Target, a tetratricopeptide repeat protein from Cellvibrionaceae: MELKILIEEADRFYKLGLLSDAEGKYRKIIEKYPDYYEAWLKMGNIFIRTDQLDAAVLAYETCTAQAPEDVRCWNNLALARVKQGVHTLDNGKSKVLVGTQAYMDLDEFQVKLIKILSSE

Starting nanobody, numbered sequentially along the chain: QVQLVESGGGLVQAGGSLRLACIASGRTSSLQVAAWFRQAPGKEREFVAAILWLLGFTYYGESVKGRFTISRDNAKNTVYLQMNRLKPEDTAVYFCAARVTHLGPLDKPERYDFWGQGTQVTVSS

The predicted pose of the binder on its target:
């Protein structure tokens, strides 16, 4: 089966929002064509859309290692790591009392990170 | 700060099966790859299989592909090696290994940060 056919099938499921099926198809592409870095990019995108941030970071890191010239791999990795920072601040806020200065400081910083994610 | 403990080794007839387990303890949240290596007497340590802990991709040495299956149980911090259709050539000490990066070659023992003590697998003809 040609790579082009496998890509078209996986992309179709991805565009339809059938993310579990799309993930399975991209995994098959990676198994057969391990140097096809765009499958890792798509896997990362799926993990972002399913709120699997640690998995997304690992997929994008593989993308950057295989294709260091592709700006999409680097930009998506950076955005995934900023989103991890937002989750870190959620955890920090859960450890302090609402209404305290500590809570407000963490929340203020988190708002700044969220604004960066919104401008992308 | 990570300890790996293997179990499930033993003596089995050719054609038989064994399931090895490797239980990770300590600071396991940093682990990204688990692997099995084996060493027969007088030979260098040979790559058997690896699994990306979070992503679930599996990799196999050519001599075991199709016969062995690596899997994980994240809730138990345990990695398994199901060994089917065993041959006398599979006789070796099997080592569990783990590392904190998923990047780079998976089949090089020097790239692994943590090692178990090993478990003996002996396949009789």
């Amino acid at each position: 089966m040609e790579l082009k056919i496998l890509i078209e099938e996986a992309d179709r499921f991805y565009k339809l929002g059938l993310l579990s099926d799309a993930e399975g198809k991209y995994r098959k592409i990676i198994e057969k064509y391990p140097d096809y870095y765009e499958a890792w990019l798509k896997m990362g995108n799926i993990f972002i859309r399913t709120d699997q941030l640690d998995a997304a970071v690992l997929a994008y890191e593989t993308c950057t290692a295989q294709a260091p010239e592709d700006v999409r791999c680097w930009n998506n990795l950076a955005l995934a790591r900023v989103k991890q920072g937002v989750h870190t601040l959620d955890n920090g806020k859960s450890k302090v009392l609402v209404g305290t200065q500590a809570y407000m400081d963490l929340d203020e910083f988190q708002v700044k990170l969220i604004k960066i994610l919104s401008s992308e | 700060q990570v300890q790996l403990v293997e179990s499930g080794g033993g003596l089995v007839q050719a054609g038989g099966s064994l399931r090895l387990a490797c239980i990770a303890s300590g600071r396991t949240s940093s682990l990204q790859v688990a692997a099995w290596f084996r060493q027969a007497p007088g030979k260098e340590r040979e790559f058997v299989a690896a699994i990306l802990w979070l992503l679930g991709f599996t990799y196999y040495g050519e001599s075991v592909k199709g016969r062995f299956t690596i899997s994980r149980d994240n809730a138990k911090n345990t990695v398994y090696l199901q060994m089917n259709r065993l041959k006398p050539e599979d006789t070796a000490v099997y080592f569990c290994a783990a590392r904190v990066t998923h990047l780079g070659p998976l089949d090089k023992p020097e790239r692994y940060d943590f090692w178990g003590q090993g478990t003996q697998v002996t396949v009789s003809s």

All structures and changes in binding described here come from computation, not from experiment.

## Round 1

Mutating the nanobody's glycine 56 to isoleucine and leucine 103 to glutamate is predicted to weaken binding. In the starting design, Gly56 in CDR2 grazes the target's Arg27, and Leu103 in CDR3 lies lightly against its Glu61, Thr62 and Ala65. The variant cannot be placed reliably on the target. Glutamate may be repelled by Glu61, or isoleucine may strain a loop that relies on glycine's flexibility. Neither mutation is kept.

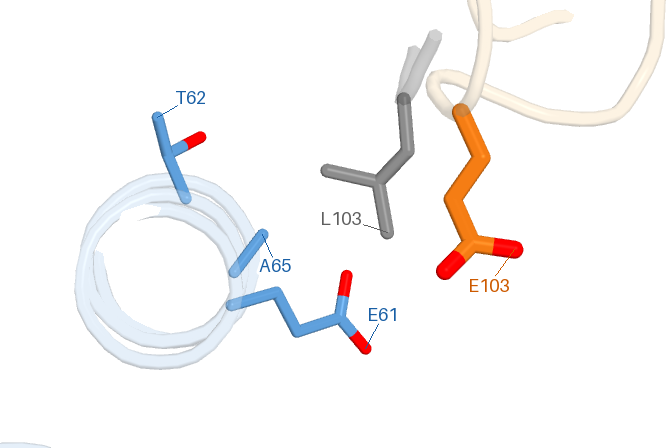
Leucine 103 to glutamate, overlaid on the earlier pose near Glu61, Thr62 and Ala65, with the old side chain gray, the new one orange and target residues blue. Only one of the repeated predictions is pictured each time, with dashes for its possible hydrogen bonds; only those that persist from model to model count as bonds in the text.

## Round 2

With leucine 54 to valine, phenylalanine 57 to isoleucine and leucine 106 to tyrosine, the nanobody is predicted to bind better. Val54 retains the target's Leu58 but gives up Asp54 and Ala55. Ile57 keeps the target's Ile30 and Trp40, trading Arg27 and Met43 for Glu31, while Tyr106 newly brushes Trp40.

Elsewhere, the binder's Tyr59 gains contact with Glu31 and Pro34, its Leu55 loses Leu58, and its His102 exchanges a hydrogen bond to Thr62 for one to Glu61. The smaller CDR2 side chains may let the loop settle differently. All three mutations are carried forward.

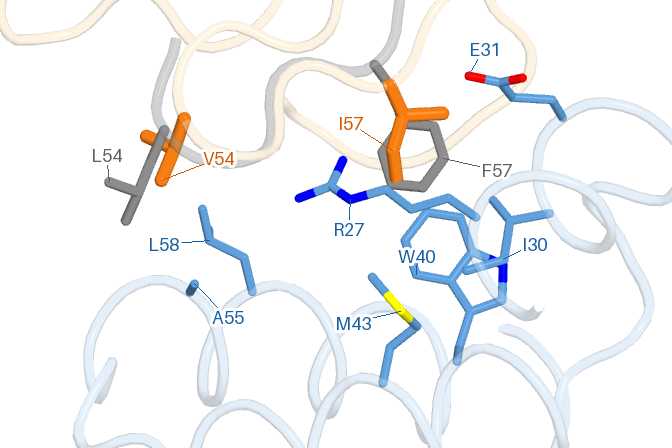
Phenylalanine 57 to isoleucine and leucine 54 to valine, with the target's Ile30, Glu31, Trp40 and Leu58.

## Round 3

The variant carrying leucine 55 to methionine and tyrosine 59 to phenylalanine far outperforms the best design so far in silico. Met55 preserves the backbone hydrogen bond to the target's Arg27 and the contacts with Trp40 and Phe47, and reaches Leu58 and Ala59 in place of Ala55. Its flexible, unbranched chain plausibly fits this hydrophobic patch more closely. Phe59, lacking tyrosine's hydroxyl, adds the target's Ile30 to Glu31 and Pro34.

The binder's Gln32, Leu52 and Ile57 also gain contacts, with Leu58, Trp40 and Arg27 respectively. Both mutations are kept, and their contributions cannot be separated.

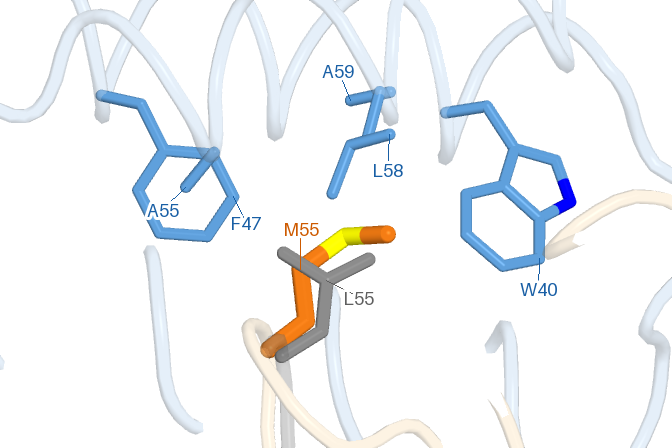
Leucine 55 to methionine among the target's Trp40, Phe47, Ala55, Leu58 and Ala59.

## Round 4

Glutamine 32 to valine, leucine 52 to histidine and phenylalanine 59 to tyrosine make the nanobody much less likely to bind, by the model. No dependable complex emerges. Valine may be too short to follow Gln32, in CDR1, to the target's Leu58, while the other mutations add polar groups where Leu52 met Trp40 and Phe59 met Ile30. The round 3 design stands.

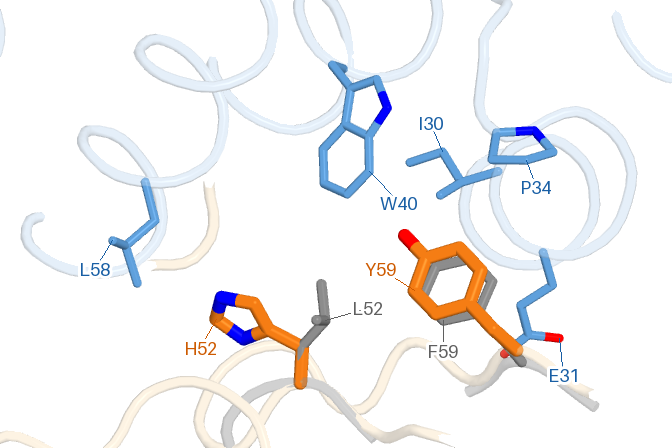
Phenylalanine 59 to tyrosine and leucine 52 to histidine, with the target's Ile30, Glu31, Pro34 and Trp40.

## Round 5

Binding is predicted to weaken sharply with leucine 52 to valine, methionine 55 to isoleucine and tyrosine 106 to arginine. The variant's position on the target is uncertain. All three original residues touch the target's Trp40, Tyr106 only faintly, so shorter, β-branched side chains at 52 and 55 could leave that ring poorly covered. The mutations are discarded.

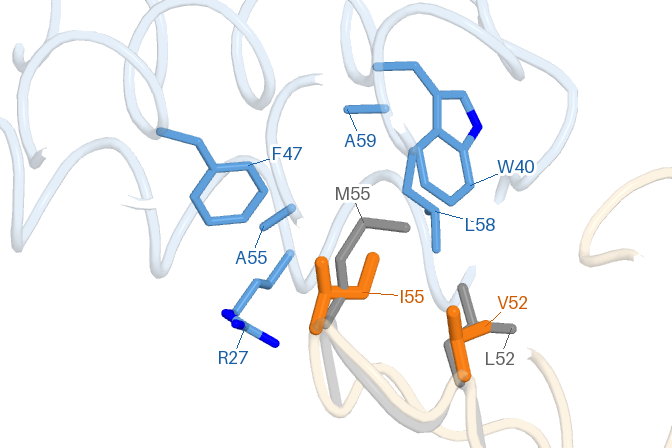
Methionine 55 to isoleucine and leucine 52 to valine, near the target's Trp40, Phe47 and Leu58.

## Round 6

Glutamine 32 to arginine, tryptophan 53 to leucine and leucine 103 to isoleucine are together predicted to strengthen binding. The contacts do not explain why. Arg32 rests against the target's Leu58 as glutamine did, Ile103 meets Thr62 and Ala65 as leucine did, and neither residue at 53 touches the target consistently. This variant becomes the best design so far.

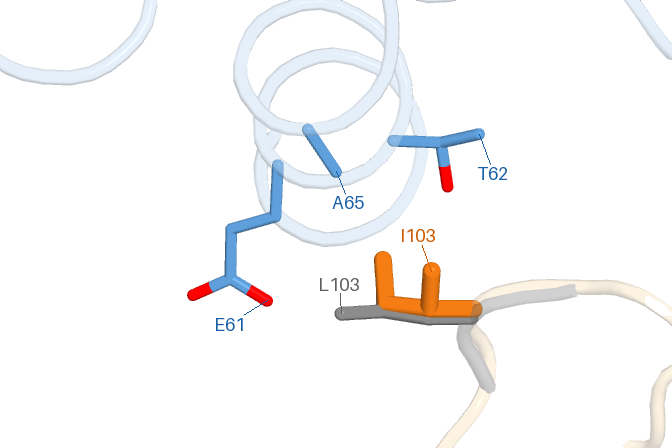
Leucine 103 to isoleucine beside the target's Glu61, Thr62 and Ala65.

## Round 7

A variant with valine 54 to threonine, isoleucine 57 to valine and isoleucine 103 to leucine underperforms in silico. Thr54 keeps valine's contacts with the target's Ala55 and Leu58, and Leu103 still meets Thr62 and Ala65. Val57, however, retains only Glu31, losing Arg27, Ile30 and Trp40. That lost packing is a plausible cause, despite a new backbone hydrogen bond from the binder's Gly56 to Arg27. None of the mutations is retained.

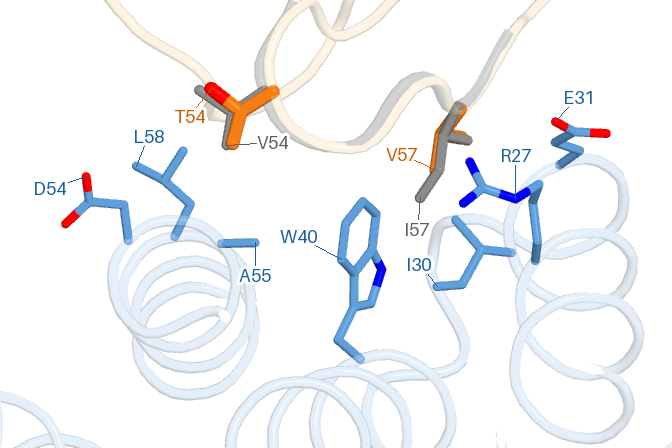
Isoleucine 57 to valine and valine 54 to threonine, with the target's Arg27, Ile30, Glu31, Trp40 and Leu58.

## Round 8

After phenylalanine 59 to tyrosine, valine 100 to arginine and threonine 101 to serine, the nanobody is predicted to bind worse. Tyr59 still lies against the target's Glu31 and Pro34, but replaces packing against Ile30 with a hydrogen bond to its backbone. The binder's Met55 also loses Ala59. The new bond may not repay the cost of burying a hydroxyl. Positions 100 and 101 make no lasting target contact before or after, though they could affect the shape of CDR3. The round 6 design remains in place.

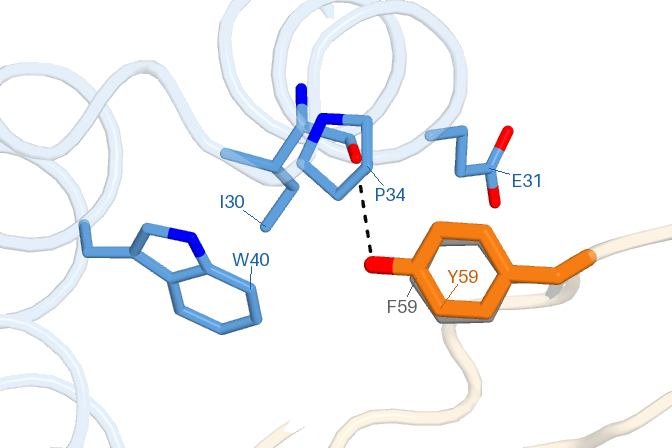
Phenylalanine 59 to tyrosine beside the target's Ile30, Glu31, Pro34 and Trp40.

## Round 9

Combining arginine 32 to valine, isoleucine 57 to lysine and isoleucine 103 to serine leaves the nanobody far less likely to bind, by the model, which finds no convincing arrangement. Lysine would put a charge near the target's Ile30, Trp40 and positively charged Arg27. The smaller residues at 32 and 103 could also lose their hold on its Leu58, Thr62 and Ala65. All three are dropped.

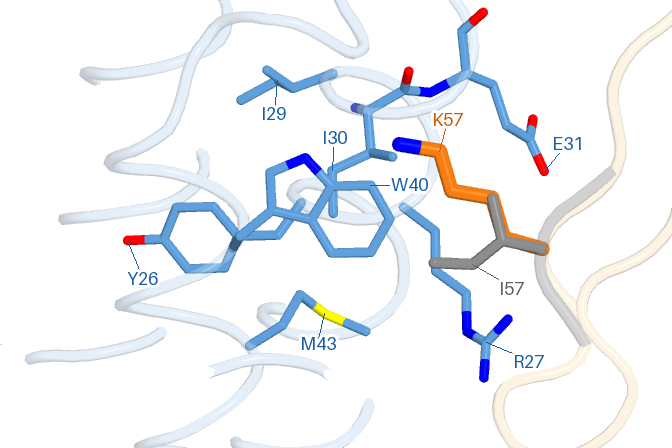
Isoleucine 57 to lysine, overlaid on the earlier pose near the target's Arg27, Ile30, Glu31 and Trp40.

## Round 10

Methionine 55 to phenylalanine with glycine 56 to aspartate leaves predicted binding about the same. Phe55 reproduces methionine's backbone hydrogen bond to the target's Arg27 and its contacts with Trp40, Phe47, Leu58 and Ala59, suggesting that this patch has room for an aromatic ring. Asp56 skims Glu31 instead of Arg27, and the binder's Arg32 loses Leu58. The pair is not adopted.

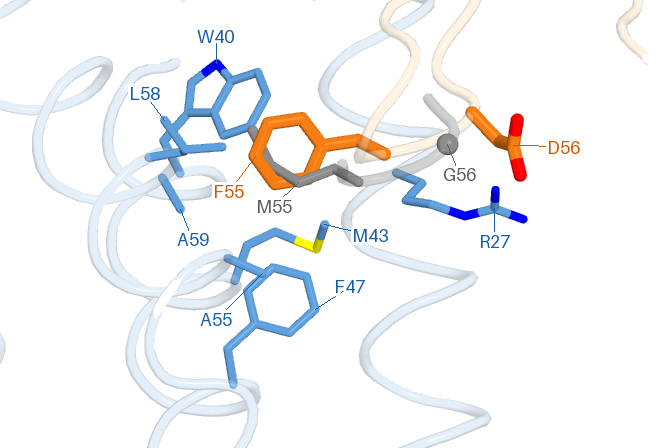
Methionine 55 to phenylalanine and glycine 56 to aspartate, with the target's Arg27, Trp40, Phe47, Leu58 and Ala59.

## Round 11

Leucine 52 to glutamate, threonine 58 to isoleucine and isoleucine 103 to phenylalanine are predicted to weaken binding greatly. No trustworthy pose is found. The binder's Thr58 hydrogen-bonds to the target's Glu31 through both backbone and side chain, and isoleucine cannot supply the side-chain bond. Glu52 would also bring a charge to the target's Trp40, and Phe103 may crowd Thr62 and Ala65. The set is rejected.

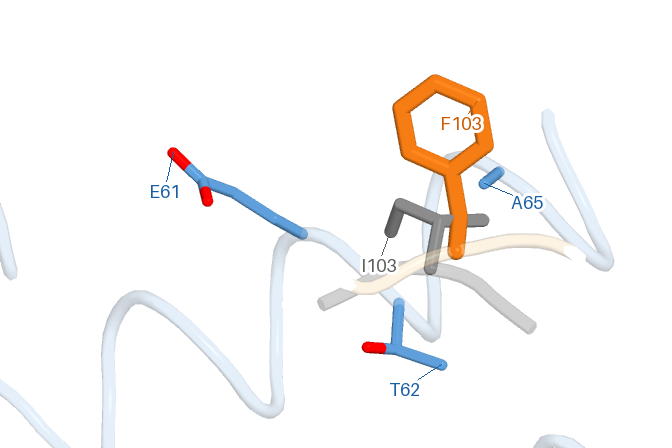
Isoleucine 103 to phenylalanine, overlaid on the earlier pose near the target's Glu61, Thr62 and Ala65.

## Round 12

With leucine 53 to tryptophan, methionine 55 to leucine and isoleucine 103 to leucine, the design underperforms by a wide margin in silico. Leu55 keeps the backbone bond to the target's Arg27 and the contact with Phe47, and picks up Ala55, but loses Trp40, Leu58 and Ala59. The binder's Val54 loses Ala55. Trp53 stays off the interface and Leu103 matches isoleucine's contacts, so position 55 is the likeliest, though unproven, cause. The reversions are not kept.

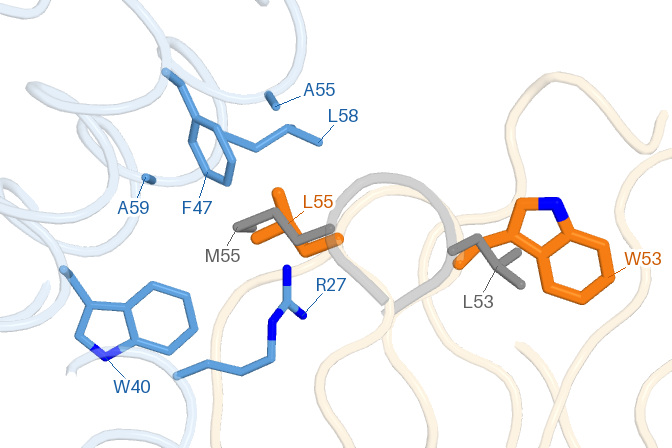
Methionine 55 to leucine and leucine 53 to tryptophan, with the target's Trp40, Phe47, Ala55, Leu58 and Ala59.

## Round 13

The nanobody is predicted to bind far worse with leucine 52 to isoleucine, methionine 55 to threonine and phenylalanine 59 to asparagine. Its placement is unresolved. Small polar residues at 55 and 59 would probably cover less of the target's nonpolar surface around Phe47 and Ile30, and Ile52 may fit differently against Trp40. The best design so far is unchanged.

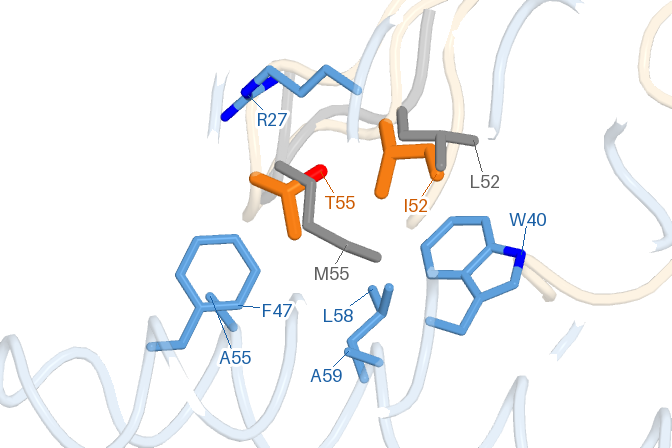
Methionine 55 to threonine and leucine 52 to isoleucine, near the target's Trp40, Phe47 and Leu58.

## Round 14

Methionine 55 to leucine and phenylalanine 59 to tyrosine make binding much less likely, by the model. Leu55 holds the target's Trp40 this time, but again exchanges Leu58 and Ala59 for Ala55. Tyr59 again bonds to the backbone of the target's Ile30 instead of packing against it. The binder's Ile57 loses Arg27, and its Thr58 loses the side-chain hydrogen bond to Glu31. This reversal of round 3 supports the value of Met55 and Phe59 as a pair, and both stay.

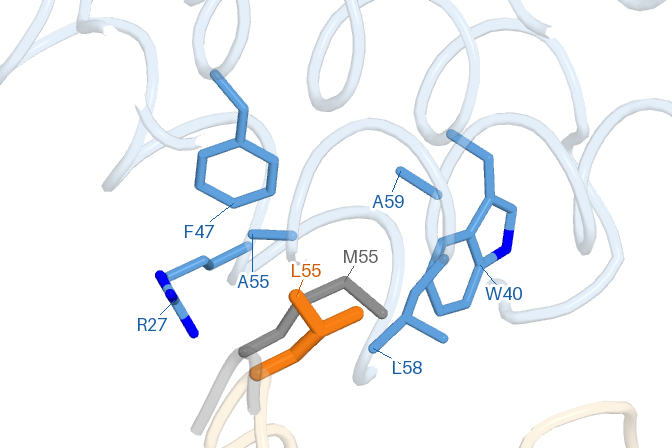
Methionine 55 to leucine among the target's Trp40, Phe47, Ala55, Leu58 and Ala59.

## Round 15

A large predicted weakening of binding follows leucine 52 to phenylalanine, isoleucine 57 to lysine and phenylalanine 59 to arginine. The complex cannot be modelled with confidence. Although the target's Glu31 offers a negative charge, Lys57 and Arg59 would replace hydrophobic cover over its Ile30, and Phe52 may be too bulky beside Trp40. These mutations are set aside.

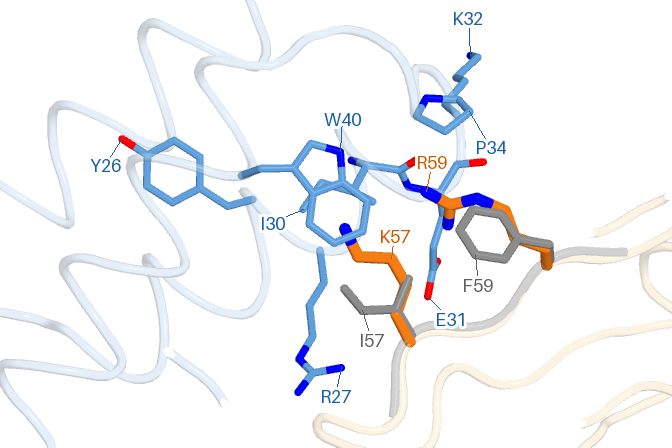
Isoleucine 57 to lysine and phenylalanine 59 to arginine, overlaid on the earlier pose near the target's Arg27, Ile30, Glu31, Pro34 and Trp40.

## Round 16

Given valine 54 to threonine, isoleucine 57 to threonine and tyrosine 106 to alanine, the nanobody is predicted to bind much worse and takes up no well-defined position. Thr54 preserved its contacts in round 7, which casts more suspicion on the shorter, polar Thr57 beside the target's Ile30 and Trp40. Losing the light contact between the binder's Tyr106 and Trp40 may also contribute. Nothing is carried forward.

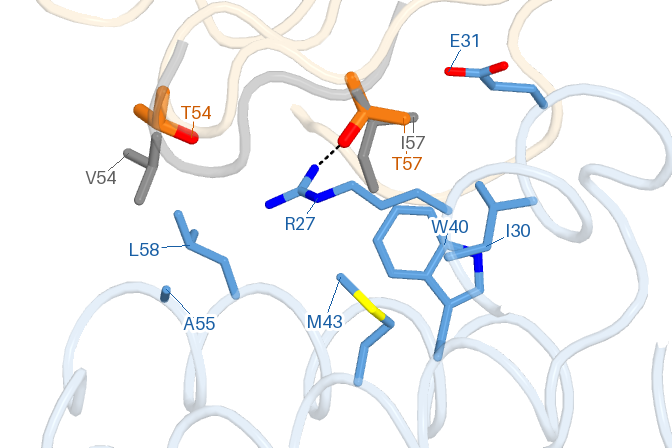
Isoleucine 57 to threonine and valine 54 to threonine, with the target's Ile30, Trp40, Ala55 and Leu58.

## Final design

The best design overall combines the mutations of rounds 2, 3 and 6. It has a confidently modelled interface and is predicted to bind far better than the starting nanobody.

Its sequence: QVQLVESGGGLVQAGGSLRLACIASGRTSSLRVAAWFRQAPGKEREFVAAILLVMGITFYGESVKGRFTISRDNAKNTVYLQMNRLKPEDTAVYFCAARVTHIGPYDKPERYDFWGQGTQVTVSS

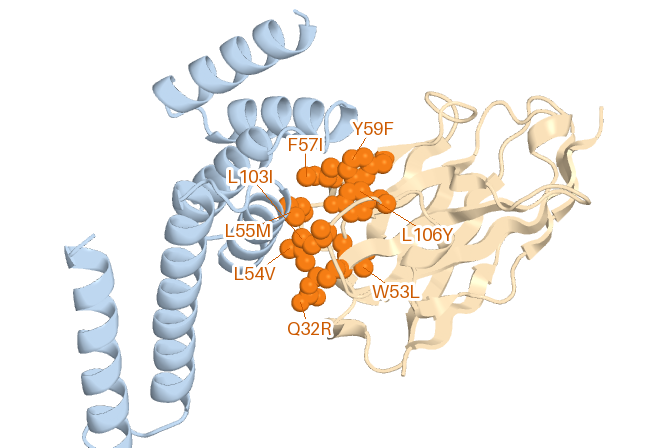
The final complex, with the target pale blue, the binder pale orange and side chains that differ from the start as orange spheres.

The predictions favor a binder whose CDR2 covers the hydrophobic face of the target's helices. At binder position 55, they favor methionine, or possibly phenylalanine, spanning the target's Trp40, Phe47, Leu58 and Ala59 while its backbone bonds to Arg27. Around it, they favor Leu52 against Trp40, a compact Val54 against Ala55 and Leu58, Ile57 reaching Ile30 and Trp40, and Phe59 over Ile30, Glu31 and Pro34.

Hydrogen bonds flank this core, from the binder's Thr58 to the target's Glu31, and from its unmutated His102 to Glu61 and the Leu58 backbone. The long side chain of the binder's Arg32 adds cover on Leu58, and the aliphatic Ile103 meets Thr62 and Ala65.

The predictions disfavor charged or polar residues at binder positions 52, 57, 59 and 103, shorter side chains at 57, and leucine, isoleucine or threonine at 55. Because every round changes several residues, these preferences are inferred from combinations of mutations.